# Mutating a minibinder against a bacterial serine–tRNA ligase

Target sequence, from serine–tRNA ligase: MSATQVKFELLEKKLRKAVEVFKQAQAEKRALERELERSKAEYKQGSKGSAALEKELQALRREREEVRSRIAKLVEQIELLTKPDSAG

Starting binder, 68 residues: MLSSADKKKMKKLKVFEEIIKEVRAVSGVSKEKKRKMLEEMLKVLKAEYERYEKVDKKEEKGEKKEKN

Co-folded model of the target and the binder:
């Protein structure tokens, strides 16, 4: 077995574990997001316009946009790496 | 709490990025093997991207409903 194939197999195991960890974190985040949506709905209904809470929500939106942008970049890099026939 | 969850996701995306760079650097492995290895990661990333897009569209429509 060549050194290159051993390195690739280790990398495959590392990748599978990273994907599993990511999926687990998504499930936990989804549960937290559902709780947040309930709290947000109650807050809008029960109390008016806290400036501090709105600032926190805007910061979360900025972080969410940053995460989304990075995901798009990774997707593009994987697609370019794995496409054999495109312009380029 | 909420900021903490997004920070943890950014860390995991950095791990993904490092793995992608290592896969690209590995020589002697076919593009088909690299694609198959990264296929599950790609599916998870695309699903997460679509989820974020849907959240942004809902917030945009919600703001318009509120103002109208």
């Amino acid at each position: 077995m060549s050194a290159t194939q051993v390195k690739f197999e280790l990398l495959e195991k590392k990748l599978r574990k990273a994907v599993e960890v990511f999926k687990q974190a998504q499930a936990e985040k989804r549960a937290l997001e559902r709780e947040l949506e309930r709290s947000k709905a109650e807050y809008k209904q029960g109390s008016k316009g806290s400036a501090a809470l709105e600032k926190e929500l805007q910061a979360l939106r900025r972080e969410r946009e940053e995460v989304r942008s990075r995901i798009a970049k990774l997707v593009e890099q994987i697609e370019l790496l794995t496409k054999p026939d495109s312009a380029g | 709490m909420l900021s903490s969850a997004d920070k943890k996701k950014m860390k995991k995306l950095k791990v993904f990025e490092e793995i992608i760079k290592e896969v690209r650097a590995v020589s002697g492995v076919s593009k088909e093997k690299k694609r198959k290895m990264l296929e599950e990661m790609l599916k998870v990333l695309k699903a997460e991207y679509e989820r974020y897009e849907k959240v942004d569209k809902k917030e945009e429509k919600g703001e318009k409903k509120e103002k109208n």

The site spans two helical stretches of the target. Its nonpolar residues include Phe8, Leu11, Leu15, Phe22, Ile71, Leu74 and Ile78, with charged ones such as Lys29, Arg64 and Arg68 nearby. The binder's first helix includes positions 6 to 24, and its second includes 33 to 66.

All structures and binding effects here are computed, not measured. Each mutant is built on the best design so far and compared with it.

## K9S+E17Q

How does K9S+E17Q affect the predicted favourability of binding?

Result: It goes up, and both mutations are kept. In the first helix, Lys9 lies against target Phe22 and Val67, close to the like-charged Lys29. Ser9 instead hydrogen-bonds to target Gln26. Gln17 retains contact with target Leu74 and adds a hydrogen bond to Gln77. Reduced repulsion and the new bonds may both help.

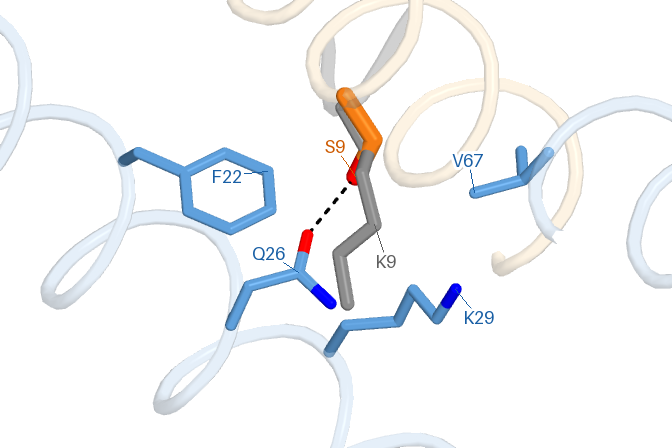
K9S with target Phe22, Gln26, Lys29 and Val67; in close-ups, old side chains are gray, new ones orange and target residues blue. In every panel, a dashed line is a polar contact in that particular model; some don't hold up in repeat predictions, and the text doesn't count them.

## F16R+V23F+Y49F

Does F16R+V23F+Y49F gain or lose predicted affinity?

Result: It loses a great deal. The model cannot place this mutant reliably, so its contacts are unknown. Binder Phe16 normally covers target Ala18, Val19, Phe22 and Leu74, a greasy patch likely to suit arginine poorly. However, Val23, against target Leu11, and Tyr49, against target Arg68, Ile71 and Ala72, change too.

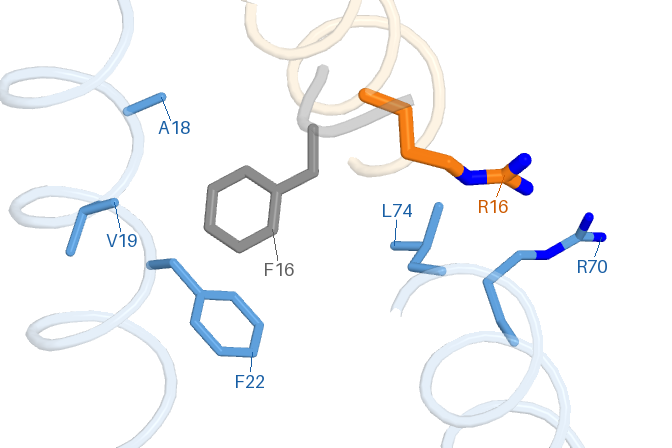
F16R laid onto the earlier design's pose, with target Ala18, Val19, Phe22, Arg70 and Leu74.

## R24F+E48F

Is R24F+E48F predicted to bind better, worse or the same?

Result: About the same, so it is not adopted. Phe24 keeps contact with target Leu81 and adds Thr82. In the second helix, Phe48 gives up the glutamate's hydrogen bond to target Gln26 but reaches Lys23. Extra packing may offset the lost bond.

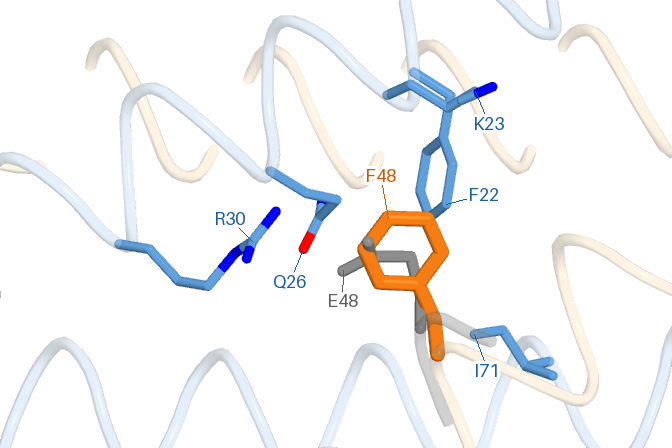
E48F with target Phe22, Lys23, Gln26, Arg30 and Ile71.

## L13W+V55T

Would the binder be expected to bind better or worse after L13W+V55T?

Result: Much worse. Binder Leu13 sits among target Phe22, Arg70, Ile71 and Leu74. Tryptophan keeps these neighbours and adds Val67, while position 55 only grazes target Arg64 either way. Binder Leu2 loses three target partners, so the bulky ring may shift the binder's seating.

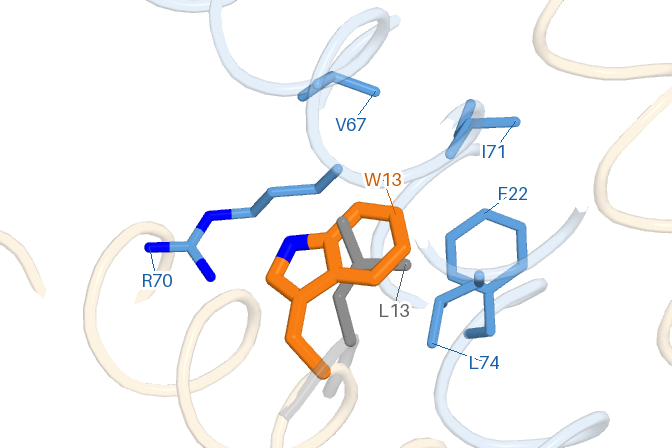
L13W with target Phe22, Val67, Arg70, Ile71 and Leu74.

## L2M+I20L

What does L2M+I20L do to the computed favourability of binding?

Result: It goes down. In the N-terminal loop, Met2 keeps the leucine's partners. Leu20 still meets target Ile78 but trades Leu74 for the polar Gln77. Binder Leu38 and Leu45 also lose nonpolar contacts, suggesting a looser core.

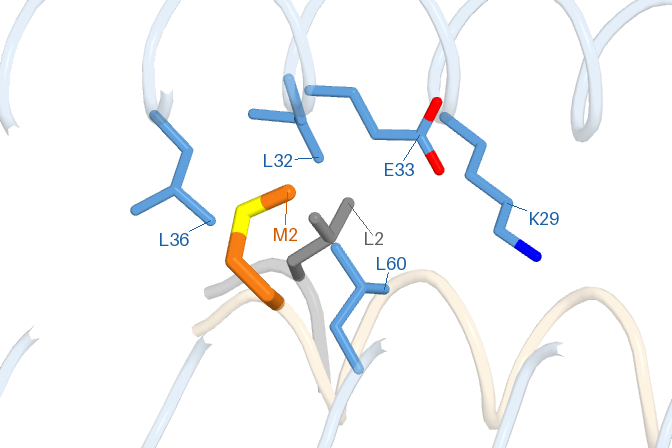
L2M with target Lys29, Leu32, Glu33, Leu36 and Leu60.

## M1D+L38M

Does predicted affinity rise or fall with M1D+L38M?

Result: Neither, so the pair is left behind. Position 1 hardly reaches the target. Met38, nonpolar like leucine, preserves contact with target Leu15 and Ile78 and adds Leu81, while binder Ser3 and Gln17 lose hydrogen bonds.

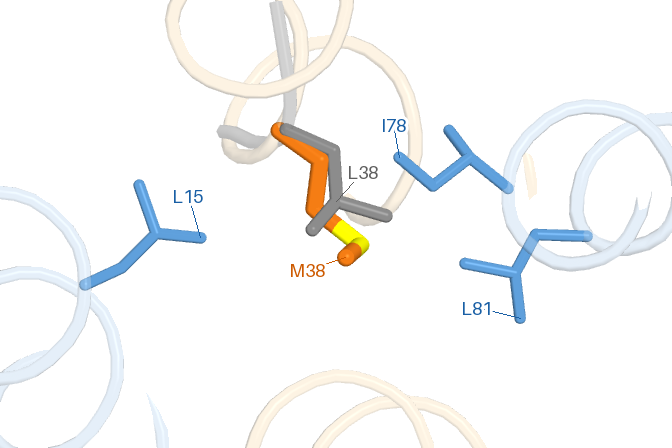
L38M with target Leu15, Ile78 and Leu81.

## D6T+K8R+Y52L

Is D6T+K8R+Y52L a better, worse or similar binder in the model?

Result: Better, and all three mutations carry forward. Thr6 gives up a salt bridge to target Lys29 but removes a negative charge beside Glu63. Arg8 pairs with target Glu28, where lysine had no steady partner.

Leu52 loses the tyrosine's hydrogen bonds to target Gln26 and Lys29 and rests against Arg64, Val67 and Arg68. Binder Glu48 now pairs with target Lys29. Improved charge matching is plausible, though no mutation is tested alone.

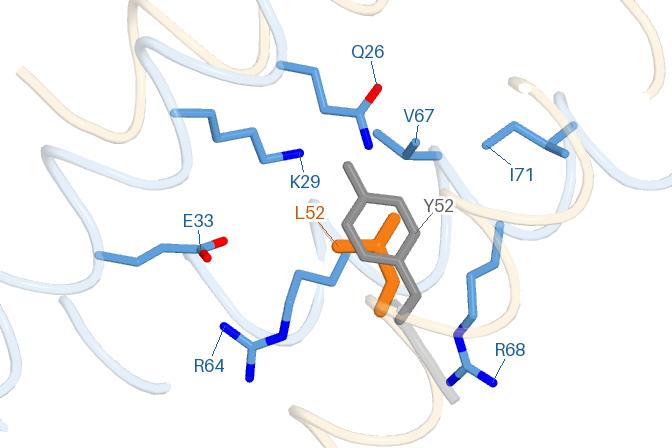
Y52L with target Gln26, Lys29, Glu33, Arg64, Val67, Arg68 and Ile71.

## Q17R+E48G

Should Q17R+E48G make modelled binding better or worse?

Result: Worse. Arg17 stays on target Leu74 but loses the bond to Gln77. Gly48 forfeits packing against target Phe22, the bond to Gln26 and the salt bridge to Lys29. Glycine also tends to destabilize helices, which may add to the cost.

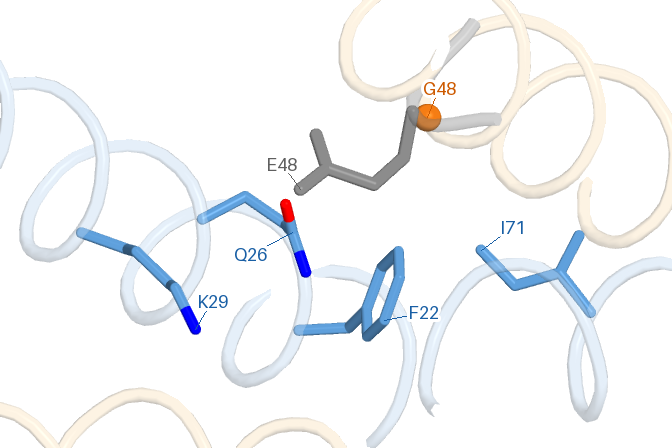
E48G with target Phe22, Gln26, Lys29 and Ile71.

## K33E+L42I+E48D

How does the predicted favourability of binding respond to K33E+L42I+E48D?

Result: It is essentially unaffected, and nothing is kept. Position 33 largely leaves target Phe8, while Ile42 maintains contact with target Val75 and Ile78. The shorter Asp48 retains its packing and its bond to target Gln26. It loses the bridge to Lys29, which therefore looks dispensable.

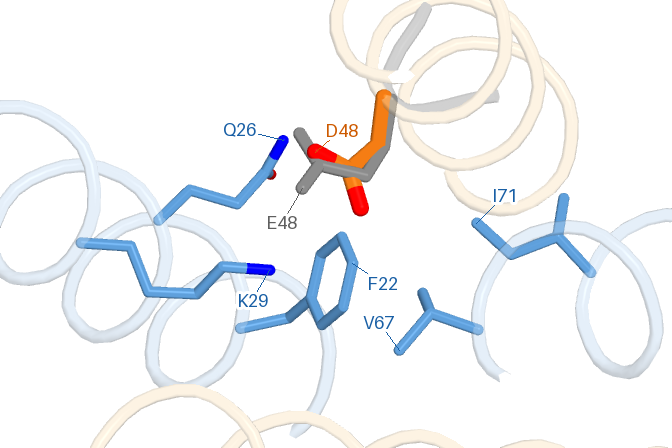
E48D with target Phe22, Gln26, Lys29, Val67 and Ile71.

## M37E+E48H+E59Q

Is affinity expected to be gained or lost with M37E+E48H+E59Q?

Result: Lost, by a wide margin. Glu37 drops methionine's contacts with target Leu11 and Leu15 and puts a like charge beside Glu12. His48 loses only the bridge to target Lys29, and Gln59 turns a bridge to target Arg64 into a hydrogen bond. The charge at 37 is the likeliest cause, though it is not isolated.

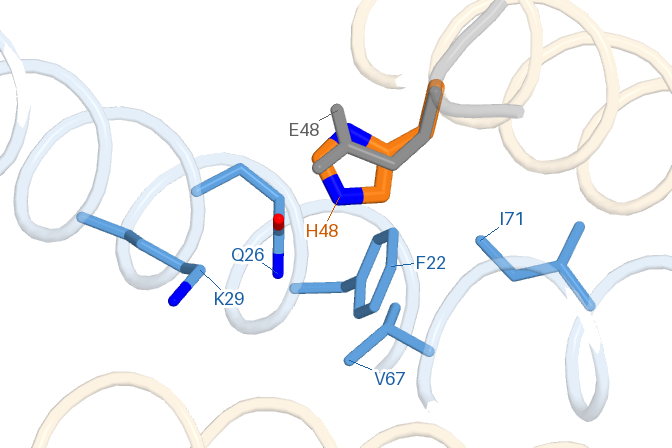
E48H with target Phe22, Gln26, Lys29, Val67 and Ile71.

## V26R+K34I+V44F

Does V26R+K34I+V44F come out better, worse or the same for predicted binding?

Result: Far worse. In the connecting loop, Arg26 replaces a lightly touching valine and brings positive charge near target Lys7. Ile34 gains contact with target Phe8. Phe44 keeps target Phe22 and Lys23 but loses Val19. Repulsion and a poorly fitting ring could both contribute.

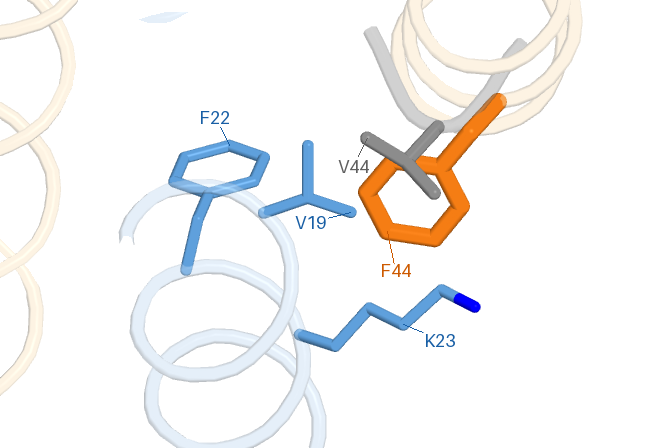
V44F with target Val19, Phe22 and Lys23.

## R51H+L52W+E53W

Would R51H+L52W+E53W improve or weaken computed binding?

Result: It weakens it. His51 relieves repulsion from target Lys29 and Arg30 and hydrogen-bonds to Arg30, but loses a salt bridge to Glu33. Trp52 exchanges the nonpolar target Val67 for Lys29 and Glu33, perhaps a poorer match for its ring. Position 53 still only brushes target Arg68.

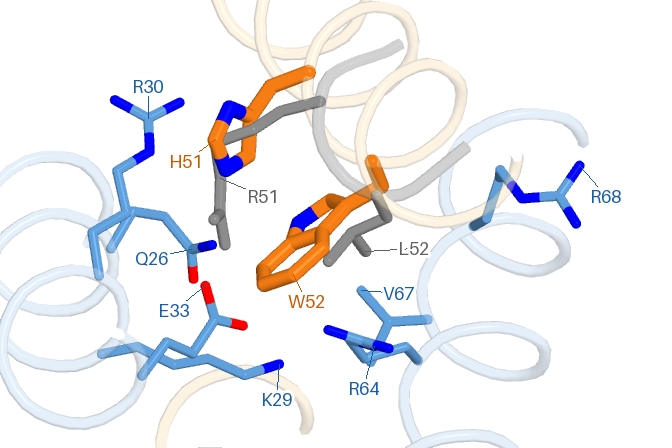
L52W and R51H with target Gln26, Lys29, Arg30, Glu33, Arg64, Val67 and Arg68.

## M1W+L52F

How does M1W+L52F change the modelled favourability of binding?

Result: It goes down. Trp1 makes only glancing contact. Phe52 trades target Arg64 for Ile71, and binder Arg8 loses its bridge to target Glu28. Together with the tyrosine and tryptophan designs, this suggests that leucine suits position 52 better than a ring.

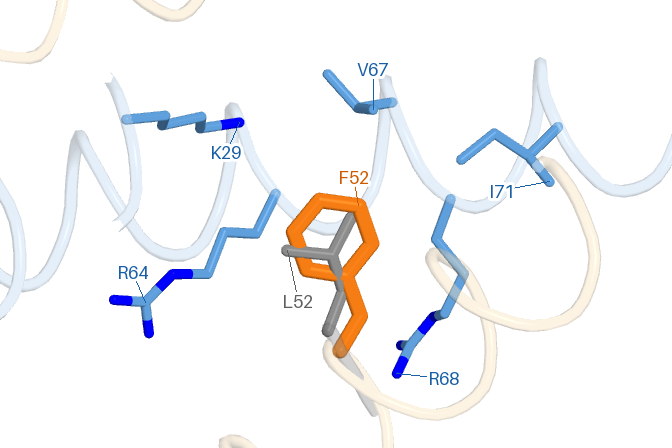
L52F with target Lys29, Arg64, Val67, Arg68 and Ile71.

## E59V+E60K

Does E59V+E60K gain or lose affinity in the prediction?

Result: Neither, and it is not retained. Val59 loses the salt bridge to target Arg64, while position 60 has no steady partner before or after. This peripheral bridge seems to contribute little.

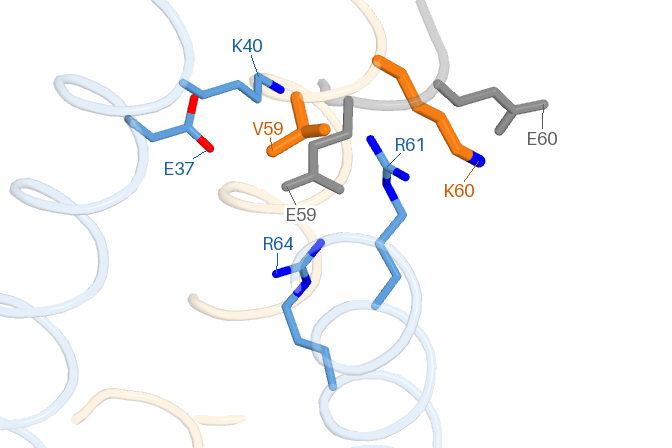
E59V and E60K with target Glu37, Lys40, Arg61 and Arg64.

## E48D+E59D

Is predicted binding better, worse or the same with E48D+E59D?

Result: About the same, so both glutamates stay. Asp48 again keeps its bond to target Gln26 and loses the bridge to Lys29. Asp59 pairs with target Lys40 and Arg61 as well as Arg64, without net benefit, perhaps because water competes for these charges.

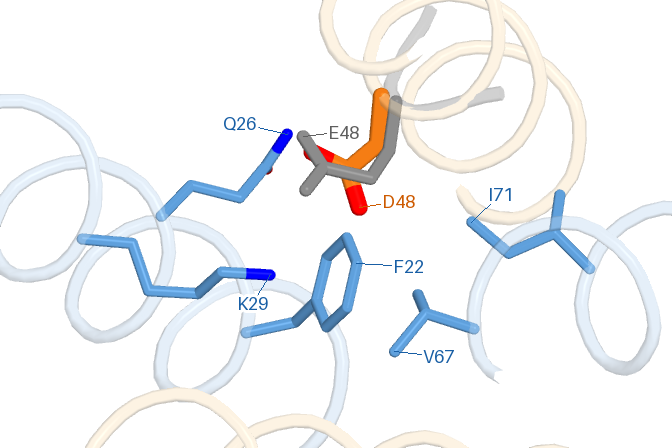
E48D with target Phe22, Gln26, Lys29, Val67 and Ile71.

## E40T+V55E

Would the binder be expected to fare better or worse after E40T+V55E?

Result: Better, and both mutations are kept. Thr40 exchanges a salt bridge to target Lys23 for packing against Leu15. Glu55 rests against target Arg64, as valine did, and may add attraction, although no salt bridge appears. Binder Leu2 shifts onto target Glu63, and Thr6 bonds to target Lys29. The contacts do not show which change matters most.

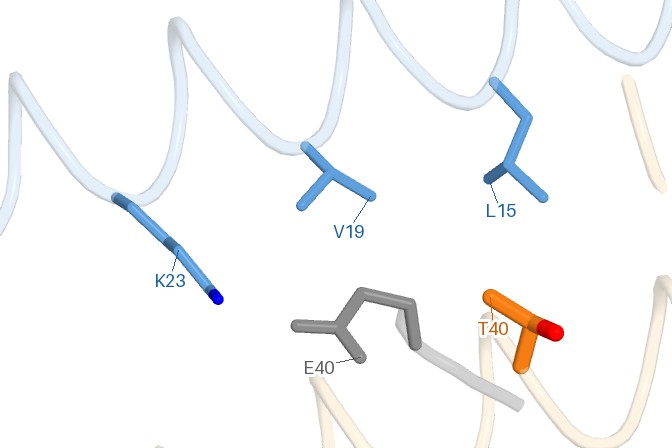
E40T with target Leu15, Val19 and Lys23.

## The best design

The overall best carries D6T+K8R+K9S+E17Q+E40T+Y52L+V55E. It is predicted to bind far better than the starting binder, with a confidently modelled interface.

Final sequence: MLSSATKRSMKKLKVFQEIIKEVRAVSGVSKEKKRKMLETMLKVLKAEYERLEKEDKKEEKGEKKEKN

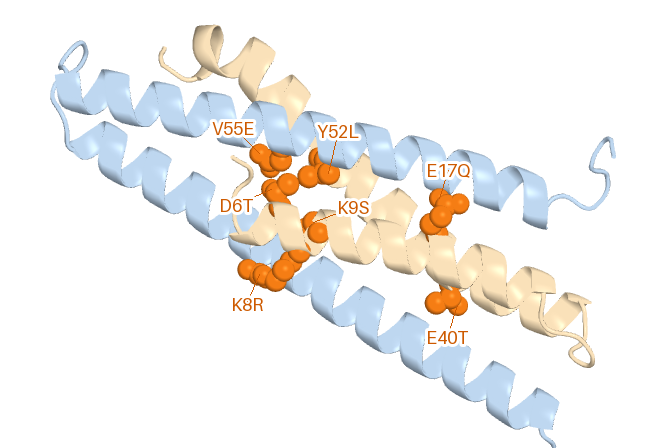
The final complex, with the target pale blue, the binder pale orange and side chains that differ from the start as orange spheres.

## What this target wants

The predictions favor a preserved nonpolar core. Binder Leu13 and Phe16 cover target Phe22 and Leu74; Ile20, Met41 and Leu42 meet target Ile78; Met37 covers target Phe8 and Leu11; and Val44 and Leu45 meet target Val19 and Ile71, respectively. Mutants with charge at binder positions 16 or 37, or large rings at 13 or 44, fare much worse.

Around the core, they favor small polar residues at binder positions 6, 9 and 40, glutamine at 17, leucine rather than an aromatic at 52, arginine at 8 facing target Glu28, and glutamate at 55 beside target Arg64. Position 48 appears to need a side chain that reaches target Phe22 and Gln26, while 59 is tolerant.

They disfavor glycine at 48 and positive charge at 9 or 26, near target lysines. Because every mutant combines mutations, each single-position preference remains an inference.